# Reshaping a nanobody against a YceI-like protein

The target is a YceI-like domain-containing protein from Actinomycetes, possibly represented here by a single domain. Its site combines several strands with adjoining loops, and the binder is a 122-residue nanobody.

Target sequence: MNVDGTWQLTMLTGGGEETVELVLRSAGETLNGTFDGRPISEGELRGAEVTFTASITSPLKAKIKCAAALDGDAMRGEAKAIFLTVPFTATRMPTPGNPS

Starting nanobody: QVQLQESGGGLVQAGGSLRLSCAASGTSFAFSTPGWYRQAPGKERELVASIDFGGSTKYADSVKGRFTISRDNAKNTVYLQMNSLKPEDTAVYYCAVLAYGLLNPDVKKEYWGQGTQVTVSS

A model of the two together, with the target as the first chain:
Amino acid sequence: MNVDGTWQLTMLTGGGEETVELVLRSAGETLNGTFDGRPISEGELRGAEVTFTASITSPLKAKIKCAAALDGDAMRGEAKAIFLTVPFTATRMPTPGNPS
Amino acid sequence: QVQLQESGGGLVQAGGSLRLSCAASGTSFAFSTPGWYRQAPGKERELVASIDFGGSTKYADSVKGRFTISRDNAKNTVYLQMNSLKPEDTAVYYCAVLAYGLLNPDVKKEYWGQGTQVTVSS
């Protein structure tokens, strides 16, 4: 089971669905990468558990704590801030510009 | 699924008070702009009061000084305290919320409760 790659992450917000790019690269139990083009922080991979903190900037500046379970080319999880929980799914994207 | 449930309506004499409550499920008021609207028979639905997630409030001129909107984000509930009620306040009162997405400011959706009747007798 490999977390590395580019993911299409869909958040199921009260305002509607929002889709962003999530890039993950593991180094041992540490996860690095980007959420919507911004660096993630506090990234950890523990078995199939994926956790990281992402920054959002619009319509409100906030940090959100994301936790998900990895299952092949899919992830399911939740993004949390104070008084706010947003479920999400993510699906691994094909590698851009790699015809095969 | 987002659901809004109003309570606290009823019959009251002029000069009296009522407190409306609206509890939400399936979304959080903490990242939204909840409000109260009303519709009297034969009239258009109108804003009564709203409160944004920064705490700024807006009121219809006809209710300023008599009605107070507040919210409790821990209980995911918004309130409307209605004092000095007049027969002209008689209407169905609706809780509504404008919920936002997290990233794109154009991603937003309105949700409405089923309404609660407020009747003010003279």
């Amino acid at each position: 089971m490999n977390v590395d790659g580019t993911w299409q992450l869909t958040m199921l917000t009260g305002g509607g669905e929002e889709t962003v790019e999530l890039v993950l690269r593991s180094a041992g139990e540490t996860l690095n990468g980007t959420f919507d083009g911004r660096p993630i922080s506090e990234g950890e991979l523990r078995g199939a558990e994926v956790t990281f903190t992402a920054s959002i900037t619009s319509p409100l500046k906030a940090k959100i704590k994301c936790a998900a379970a990895l299952d092949g080319d899919a992830m399911r999880g939740e993004a949390k801030a104070i008084f706010l929980t947003v479920p999400f799914t993510a699906t691994r994207m094909p590698t851009p510009g790699n015809p095969s | 699924q987002v659901q809004l449930q109003e309570s606290g309506g009823g019959l009251v004499q002029a000069g009296g008070s009522l407190r409306l409550s609206c509890a939400a499920s399936g979304t959080s008021f903490a990242f939204s702009t909840p409000g109260w609207y009303r519709q009297a028979p034969g009239k258009e639905r109108e804003l009564v009061a709203s409160i944004d997630f920064g705490g700024s409030t807006k009121y219809a001129d006809s209710v300023k000084g008599r009605f107070t909107i507040s919210r409790d984000n821990a209980k995911n509930t918004v309130y409307l305290q209605m004092n000095s009620l007049k027969p002209e306040d008689t209407a169905v009162y609706y809780c509504a919320v404008l919920a936002y997405g997290l990233l794109n400011p154009d991603v937003k959706k309105e949700y409405w409760g089923q309404g609660t009747q407020v009747t003010v007798s003279s």

All structures and binding effects described here come from computation, not measurement. Residues are numbered sequentially along each chain, not by an antibody scheme. Every change is made in the binder, and each mutant is built on and compared with the template, meaning the best design so far.

## The CDR3 loop

Problem: Is Asn104→Ser predicted to hurt or help binding?

Solution: It hurts greatly in the prediction. Asn104 hydrogen-bonds to target Glu18 through its backbone, which serine also has, yet the mutant cannot be placed reliably on the target. The contacts do not explain the loss.

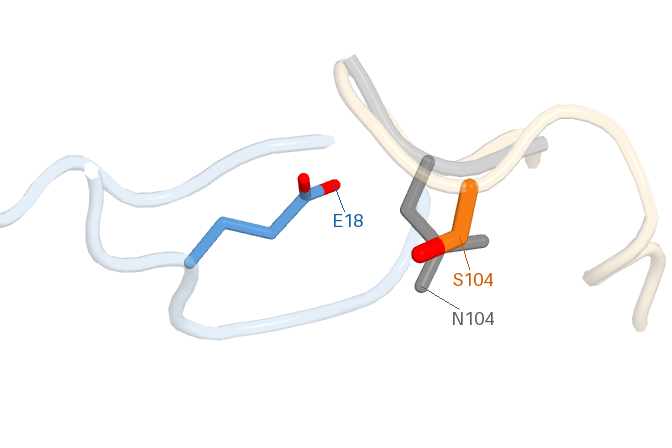
Asn104→Ser beside target Glu18, with the old side chain gray, the new one orange and target residues blue. Dashes in these pictures mark polar contacts in a single prediction; a bond that most other predictions lack is treated as absent in the text.

Problem: Does Leu102→Val make the modelled association less stable?

Solution: Yes, much less stable. Leu102 lies against target Met11, Thr13, Ile56 and Val86, and its backbone bonds to Glu18. With valine, no dependable binding geometry emerges. Being one carbon shorter, it probably fails to fill this largely hydrophobic patch.

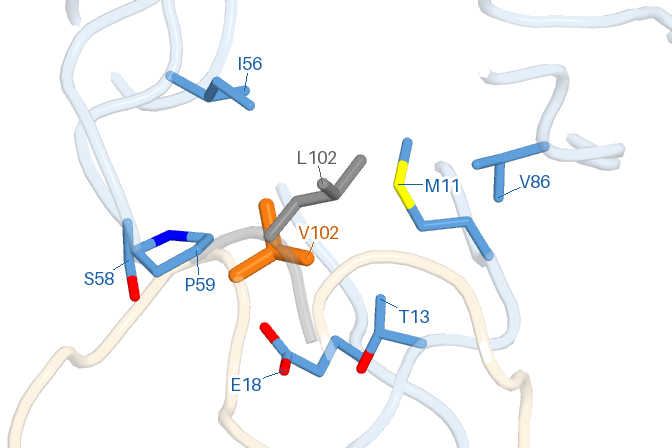
Leu102→Val among target Met11, Thr13, Ile56 and Val86.

Problem: What happens to predicted affinity when Pro105→Lys is introduced?

Solution: It falls sharply. Pro105 only grazes target Ser58, and the mutant's placement is uncertain. Proline restricts the backbone, so it may matter more for shaping CDR3 than for touching the target.

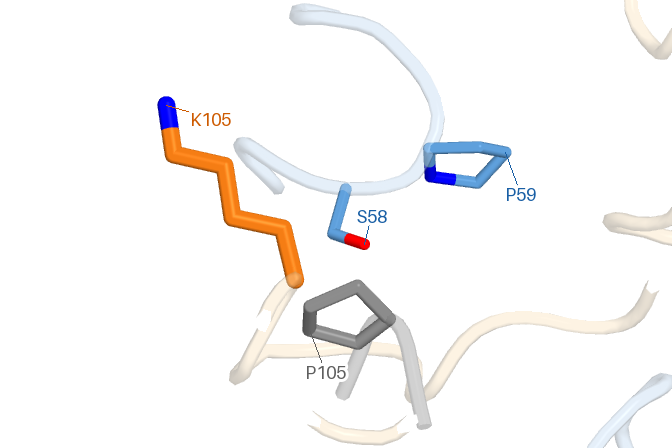
Pro105→Lys near target Ser58 and Pro59.

Problem: Is Lys108→Thr expected to be deleterious to binding?

Solution: Yes, it is predicted to be highly deleterious. Lys108 has only marginal contact with target Gly15, yet threonine leaves the complex poorly defined. So small a contact does not account for the result.

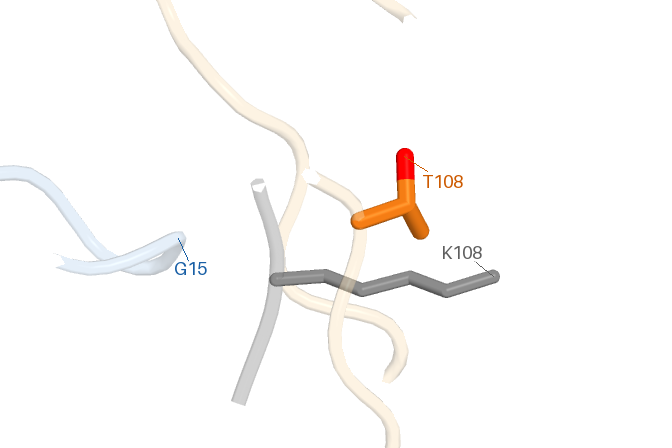
Lys108→Thr near target Gly15.

## CDR1 and neighbouring loops

Problem: My colleague thinks Ser28→Asn binds more poorly than the template. Does the prediction agree?

Solution: Yes, predicted binding is far poorer. Ser28, in CDR1, brushes target Phe83 and Leu84, while the asparagine mutant has no trustworthy placement. A polar amide may suit these greasy neighbours badly.

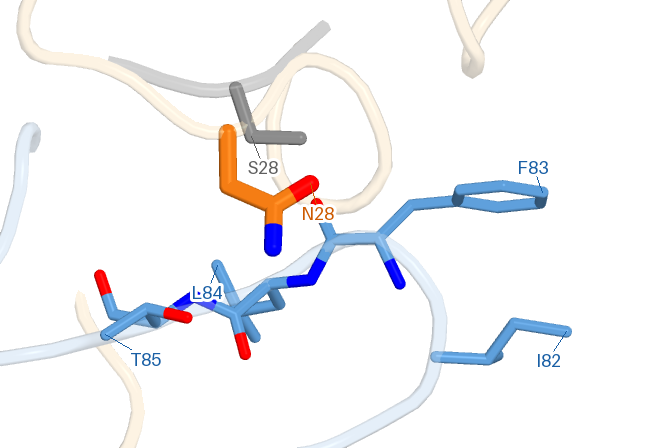
Ser28→Asn overlaid on the template's pose, near target Phe83 and Leu84.

Problem: Does Ser28→Tyr hurt or help modelled binding?

Solution: It helps in the model, and this mutant becomes the template. Where serine hardly reaches the target, tyrosine rests against its Thr13, Gly14, Leu84 and Val86. Binder Thr27 also gains a hydrogen bond to the backbone of target Thr85, although binder Phe31 loses touch with Leu84. The broad ring probably helps by covering surface that serine leaves bare.

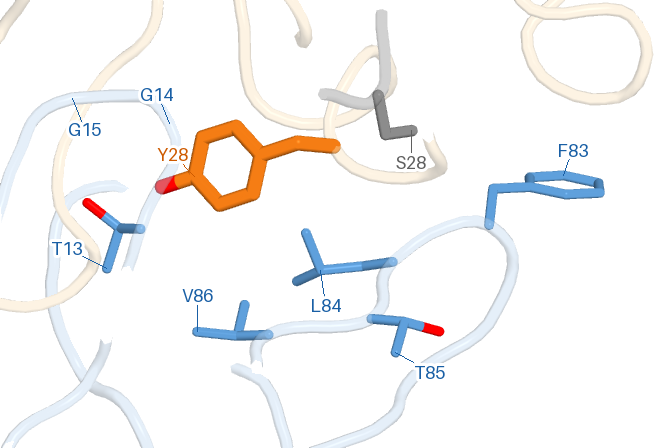
Ser28→Tyr with target Thr13, Gly14, Leu84 and Val86.

Problem: Does Tyr28→Val/Phe53→Glu/Asn104→Val make the predicted association less stable?

Solution: Yes, far less stable, with no credible arrangement of the partners. The mutant gives up the new ring at 28, puts a charge where CDR2's Phe53 meets target Leu60, and alters the sensitive position 104. Any of these could be responsible.

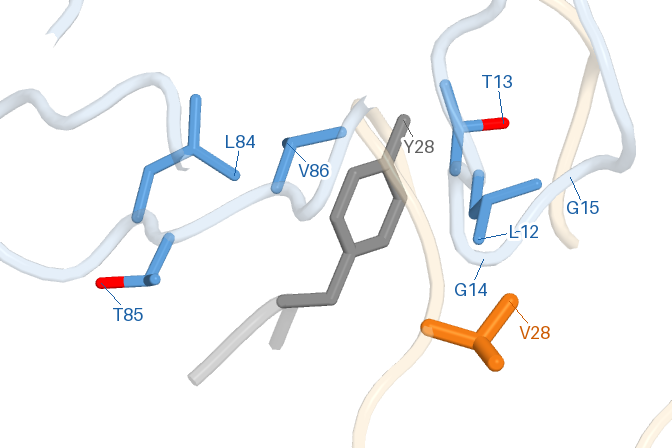
Tyr28→Val overlaid on the template's pose, near target Thr13, Gly14, Leu84 and Val86.

Problem: What happens to computed affinity with Thr27→Asn/Tyr28→Ser/Ala99→Ser?

Solution: Computed affinity falls. Thr27 lies against target Thr85 and bonds to its backbone, whereas Asn27 bonds to the backbone of target Thr13 and touches Gly14. Ser28 again only skims target Phe83 and Leu84, and Ser99 meets Gly14 as alanine does. A backbone bond to target Gly15 passes from binder Lys108 to Tyr100. The lost CDR1 contacts are the likeliest cause, though no change is isolated here.

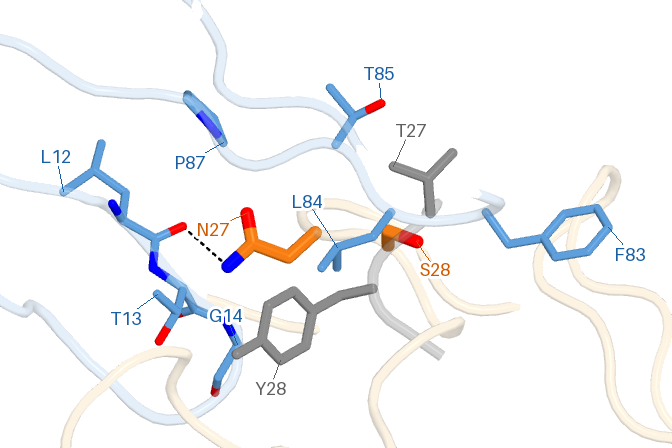
Tyr28→Ser and Thr27→Asn near target Thr13, Gly14, Leu84 and Thr85.

## Around target Ile56 and Leu60

Problem: Is Leu102→Thr deleterious to modelled binding?

Solution: Yes, severely so in the model, which no longer settles on a binding geometry. The template's leucine contacts target Met11, Thr13 and Ile56. Threonine is short like valine and adds a hydroxyl, which supports the idea that this patch needs more hydrocarbon.

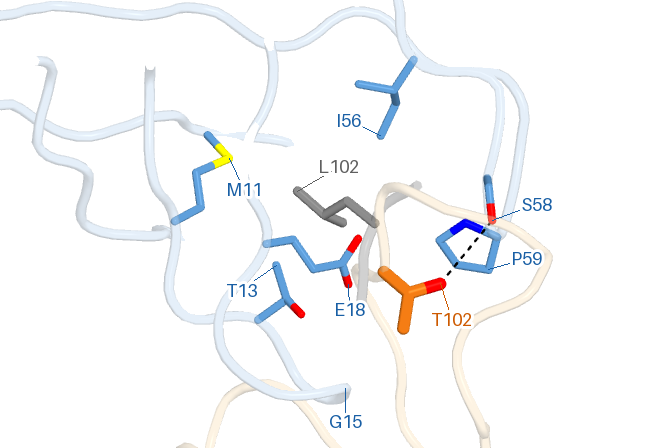
Leu102→Thr among target Met11, Thr13 and Ile56.

Problem: A colleague expects Tyr28→Trp/Phe53→Leu/Leu102→Ile to bind more poorly than the template. Is that the prediction?

Solution: No, it is predicted to bind far more strongly, and it becomes the template. Trp28 keeps only target Gly14 among tyrosine's partners. Leu53 touches target Pro59 as well as Leu60, and Ile102 preserves leucine's contacts with target Met11, Thr13, Ile56 and Glu18.

Elsewhere, binder Phe31 gains target Ile56 and Leu84, binder Tyr100 forms a backbone bond with target Gly15, and binder Leu103 leaves target Met11. The hydrophobic surfaces may fit together better, but no single change can take the credit. Since isoleucine branches near the backbone just as valine and threonine do, their trouble at 102 is more probably size than branching.

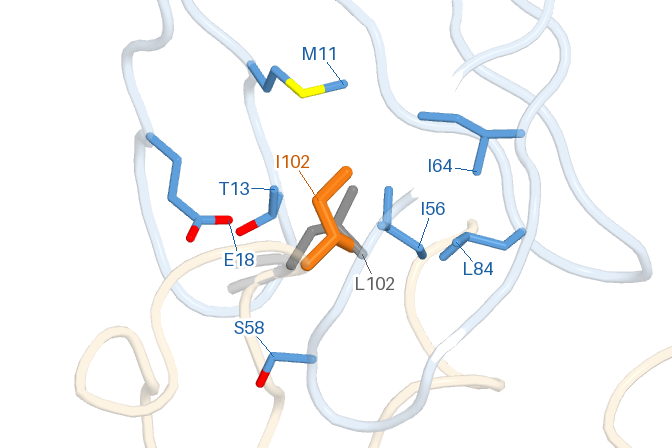
Leu102→Ile among target Met11, Thr13, Glu18 and Ile56.

Problem: Is Phe31→Trp predicted to hurt or help binding?

Solution: It helps in the prediction and is carried into the template. Tryptophan retains phenylalanine's contacts with target Ile56, Pro59, Leu60 and Leu84, and also reaches Ser58, hydrogen-bonding to its backbone. Binder Leu103 picks up target Asp36. The indole probably suits this spot because it offers both a wide nonpolar face and an NH donor, which phenylalanine lacks.

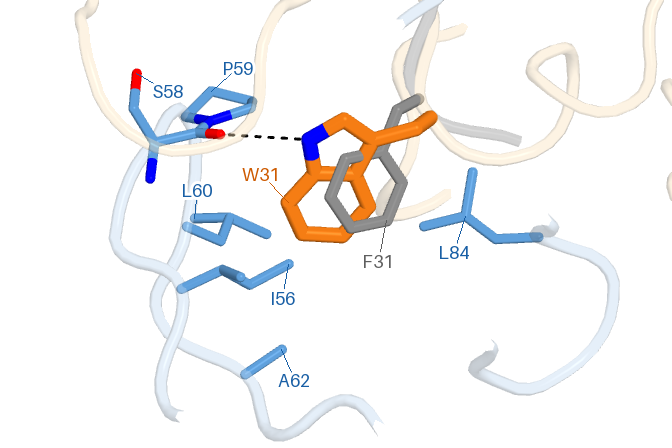
Phe31→Trp with target Ile56, Ser58, Pro59, Leu60 and Leu84.

## The target's Gly14–Glu18 stretch and Thr85

Problem: Does Gly101→Phe/Asn104→Ala/Tyr111→Glu make the computed association less stable?

Solution: Yes, much less stable, and the mutant's position is unresolved. In the template, Gly101 sits close to target Thr13, Gly15, Glu18, Ser58 and Pro59, and Asn104 bonds to Glu18. Tyr111 covers target Gly14 and bonds to its backbone. Crowding at 101 or loss of the tyrosine could each be costly, but the effects cannot be separated.

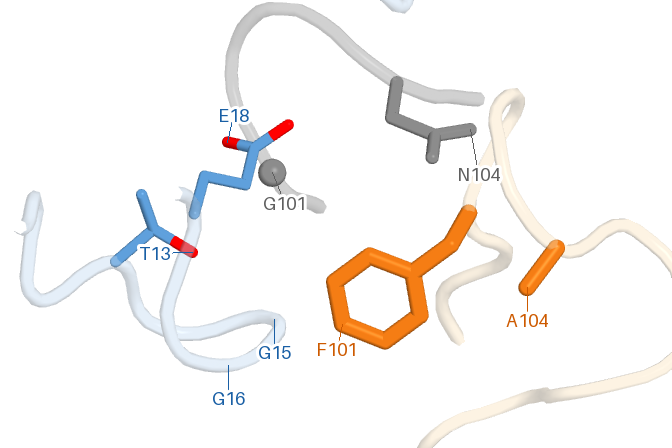
Gly101→Phe and Asn104→Ala overlaid on the template's pose, near target Thr13, Gly15 and Glu18.

Problem: What happens to predicted affinity with Gly101→Arg/Lys109→Arg/Tyr111→Asp?

Solution: It drops steeply, and no reliable complex emerges. Lys109 lies against target Gly15, and arginine at least preserves its charge. As in the preceding mutant, however, a bulky residue replaces Gly101 and an acid replaces Tyr111, making those changes the stronger suspects.

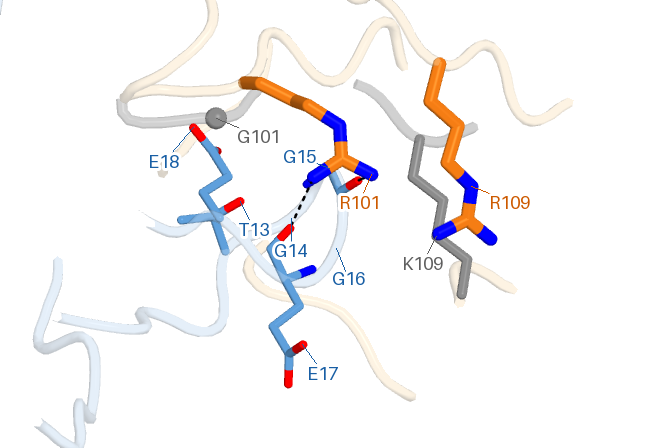
Gly101→Arg and Lys109→Arg along target Thr13 through Glu18.

Problem: Is Asn104→His expected to be deleterious to binding?

Solution: No, it is predicted to be about neutral, and the template keeps asparagine. Histidine maintains the backbone bond to target Glu18 and also leans against that residue. It can mimic asparagine's polar group, perhaps preserving a loop shape that serine cannot, although serine's result comes from an earlier template.

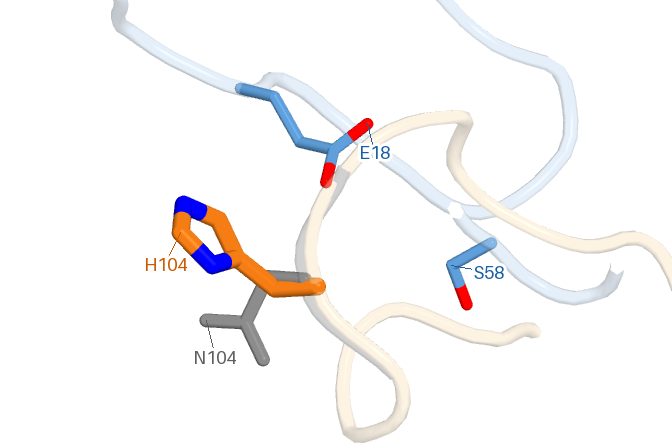
Asn104→His beside target Glu18 and Ser58.

Problem: My colleague suspects that Thr27→Val binds more poorly than the template. What does the model say?

Solution: It agrees, predicting far weaker binding. Thr27 bonds to the backbone of target Thr85 through both its own backbone and its side chain. Valine loses that attachment and merely grazes target Leu84. Binder Trp28 shifts from target Gly14 to Ile56, Ala81 and Leu84, while binder Trp31 loses Leu84 and binder Leu103 loses its bond to target Thr57. Valine has nearly threonine's shape, so the hydroxyl probably holds CDR1 in register.

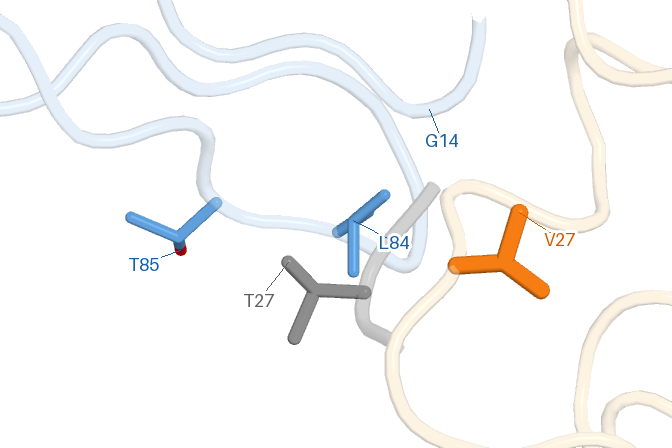
Thr27→Val near target Gly14, Leu84 and Thr85.

Problem: Does Tyr100→Glu/Pro105→Lys/Val107→Ile hurt or help computed binding?

Solution: It hurts greatly in the computation. Tyr100 rests on target Pro59 and shares a backbone bond with Gly15, whereas glutamate scarcely reaches either. Lys105, like proline, only brushes target Ser58. Ile107 keeps valine's contacts with target Gly15 and Glu18 but not Gly16. Binder Trp31 also loses its hold on Ser58, and smaller contacts shift around binder Trp28 and Leu103. Pro105→Lys is harmful alone in the starting design's prediction, so Glu100 need not be the cause.

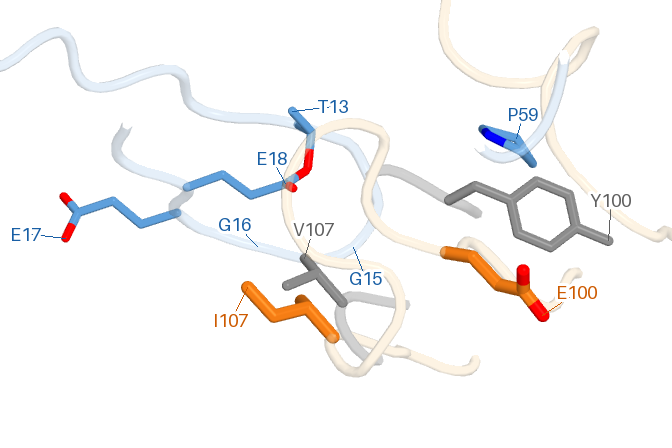
Val107→Ile and Tyr100→Glu near target Gly15, Gly16, Glu18 and Pro59.

Problem: Does Gly101→Asn make the modelled association less stable?

Solution: Yes, far less stable, and the binder cannot be positioned with confidence. This change stands alone, so position 101 itself is sensitive. Glycine lies between the target's Thr13–Glu18 stretch and its Ser58–Pro59 loop, where a side chain may not fit or the backbone may need glycine's freedom. Either reading also fits the phenylalanine and arginine mutants.

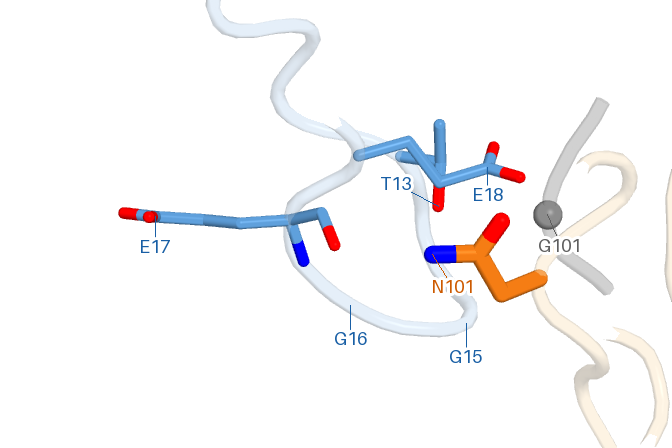
Gly101→Asn overlaid on the template's pose, near target Thr13, Gly15 and Glu18.

## What this target wants

The best design carries Ser28→Trp/Phe31→Trp/Phe53→Leu/Leu102→Ile. It is predicted to bind far better than the starting nanobody, with a confidently modelled interface.

Final nanobody: QVQLQESGGGLVQAGGSLRLSCAASGTWFAWSTPGWYRQAPGKERELVASIDLGGSTKYADSVKGRFTISRDNAKNTVYLQMNSLKPEDTAVYYCAVLAYGILNPDVKKEYWGQGTQVTVSS

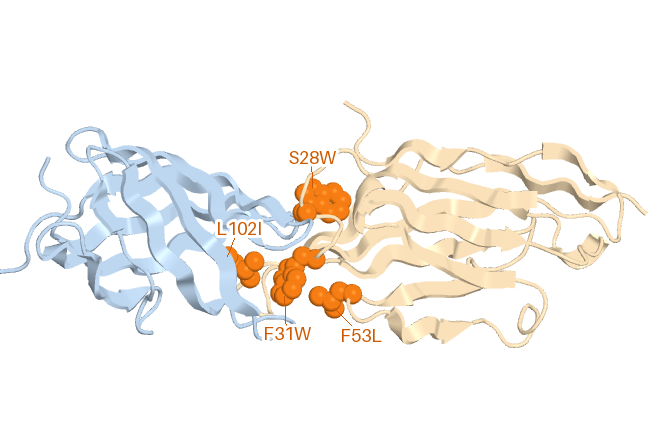
The final complex, with the target pale blue, the binder pale orange and side chains that differ from the start as orange spheres.

The predictions favor a hydrophobic centre edged by hydrogen bonds, many involving backbone atoms. In CDR3, they favor leucine or isoleucine at 102 against target Met11, Thr13 and Ile56, with glycine at 101, asparagine or histidine at 104, and proline at 105. Binder backbone from 102 to 104 bonds to target Glu18. Leu103, never varied, meets target Val20, Phe35 and Asp36. Binder Tyr100, Lys108 and Tyr111 bond to the backbone of target Gly14 or Gly15, though the tyrosines are tested only in combination.

In CDR1, the predictions favor threonine at 27 for target Thr85, a large aromatic at 28 near target Gly14, and tryptophan at 31 for the target's Ile56–Leu60 stretch. Leucine at 53 in CDR2 fits beside target Pro59 and Leu60, but its separate contribution is unknown.

They disfavor short side chains at 102, added bulk at 101, serine at 104, asparagine at 28 and loss of the hydroxyl at 27. Even residues that hardly touch the target in the starting design, such as Pro105 and Lys108, can be costly to replace.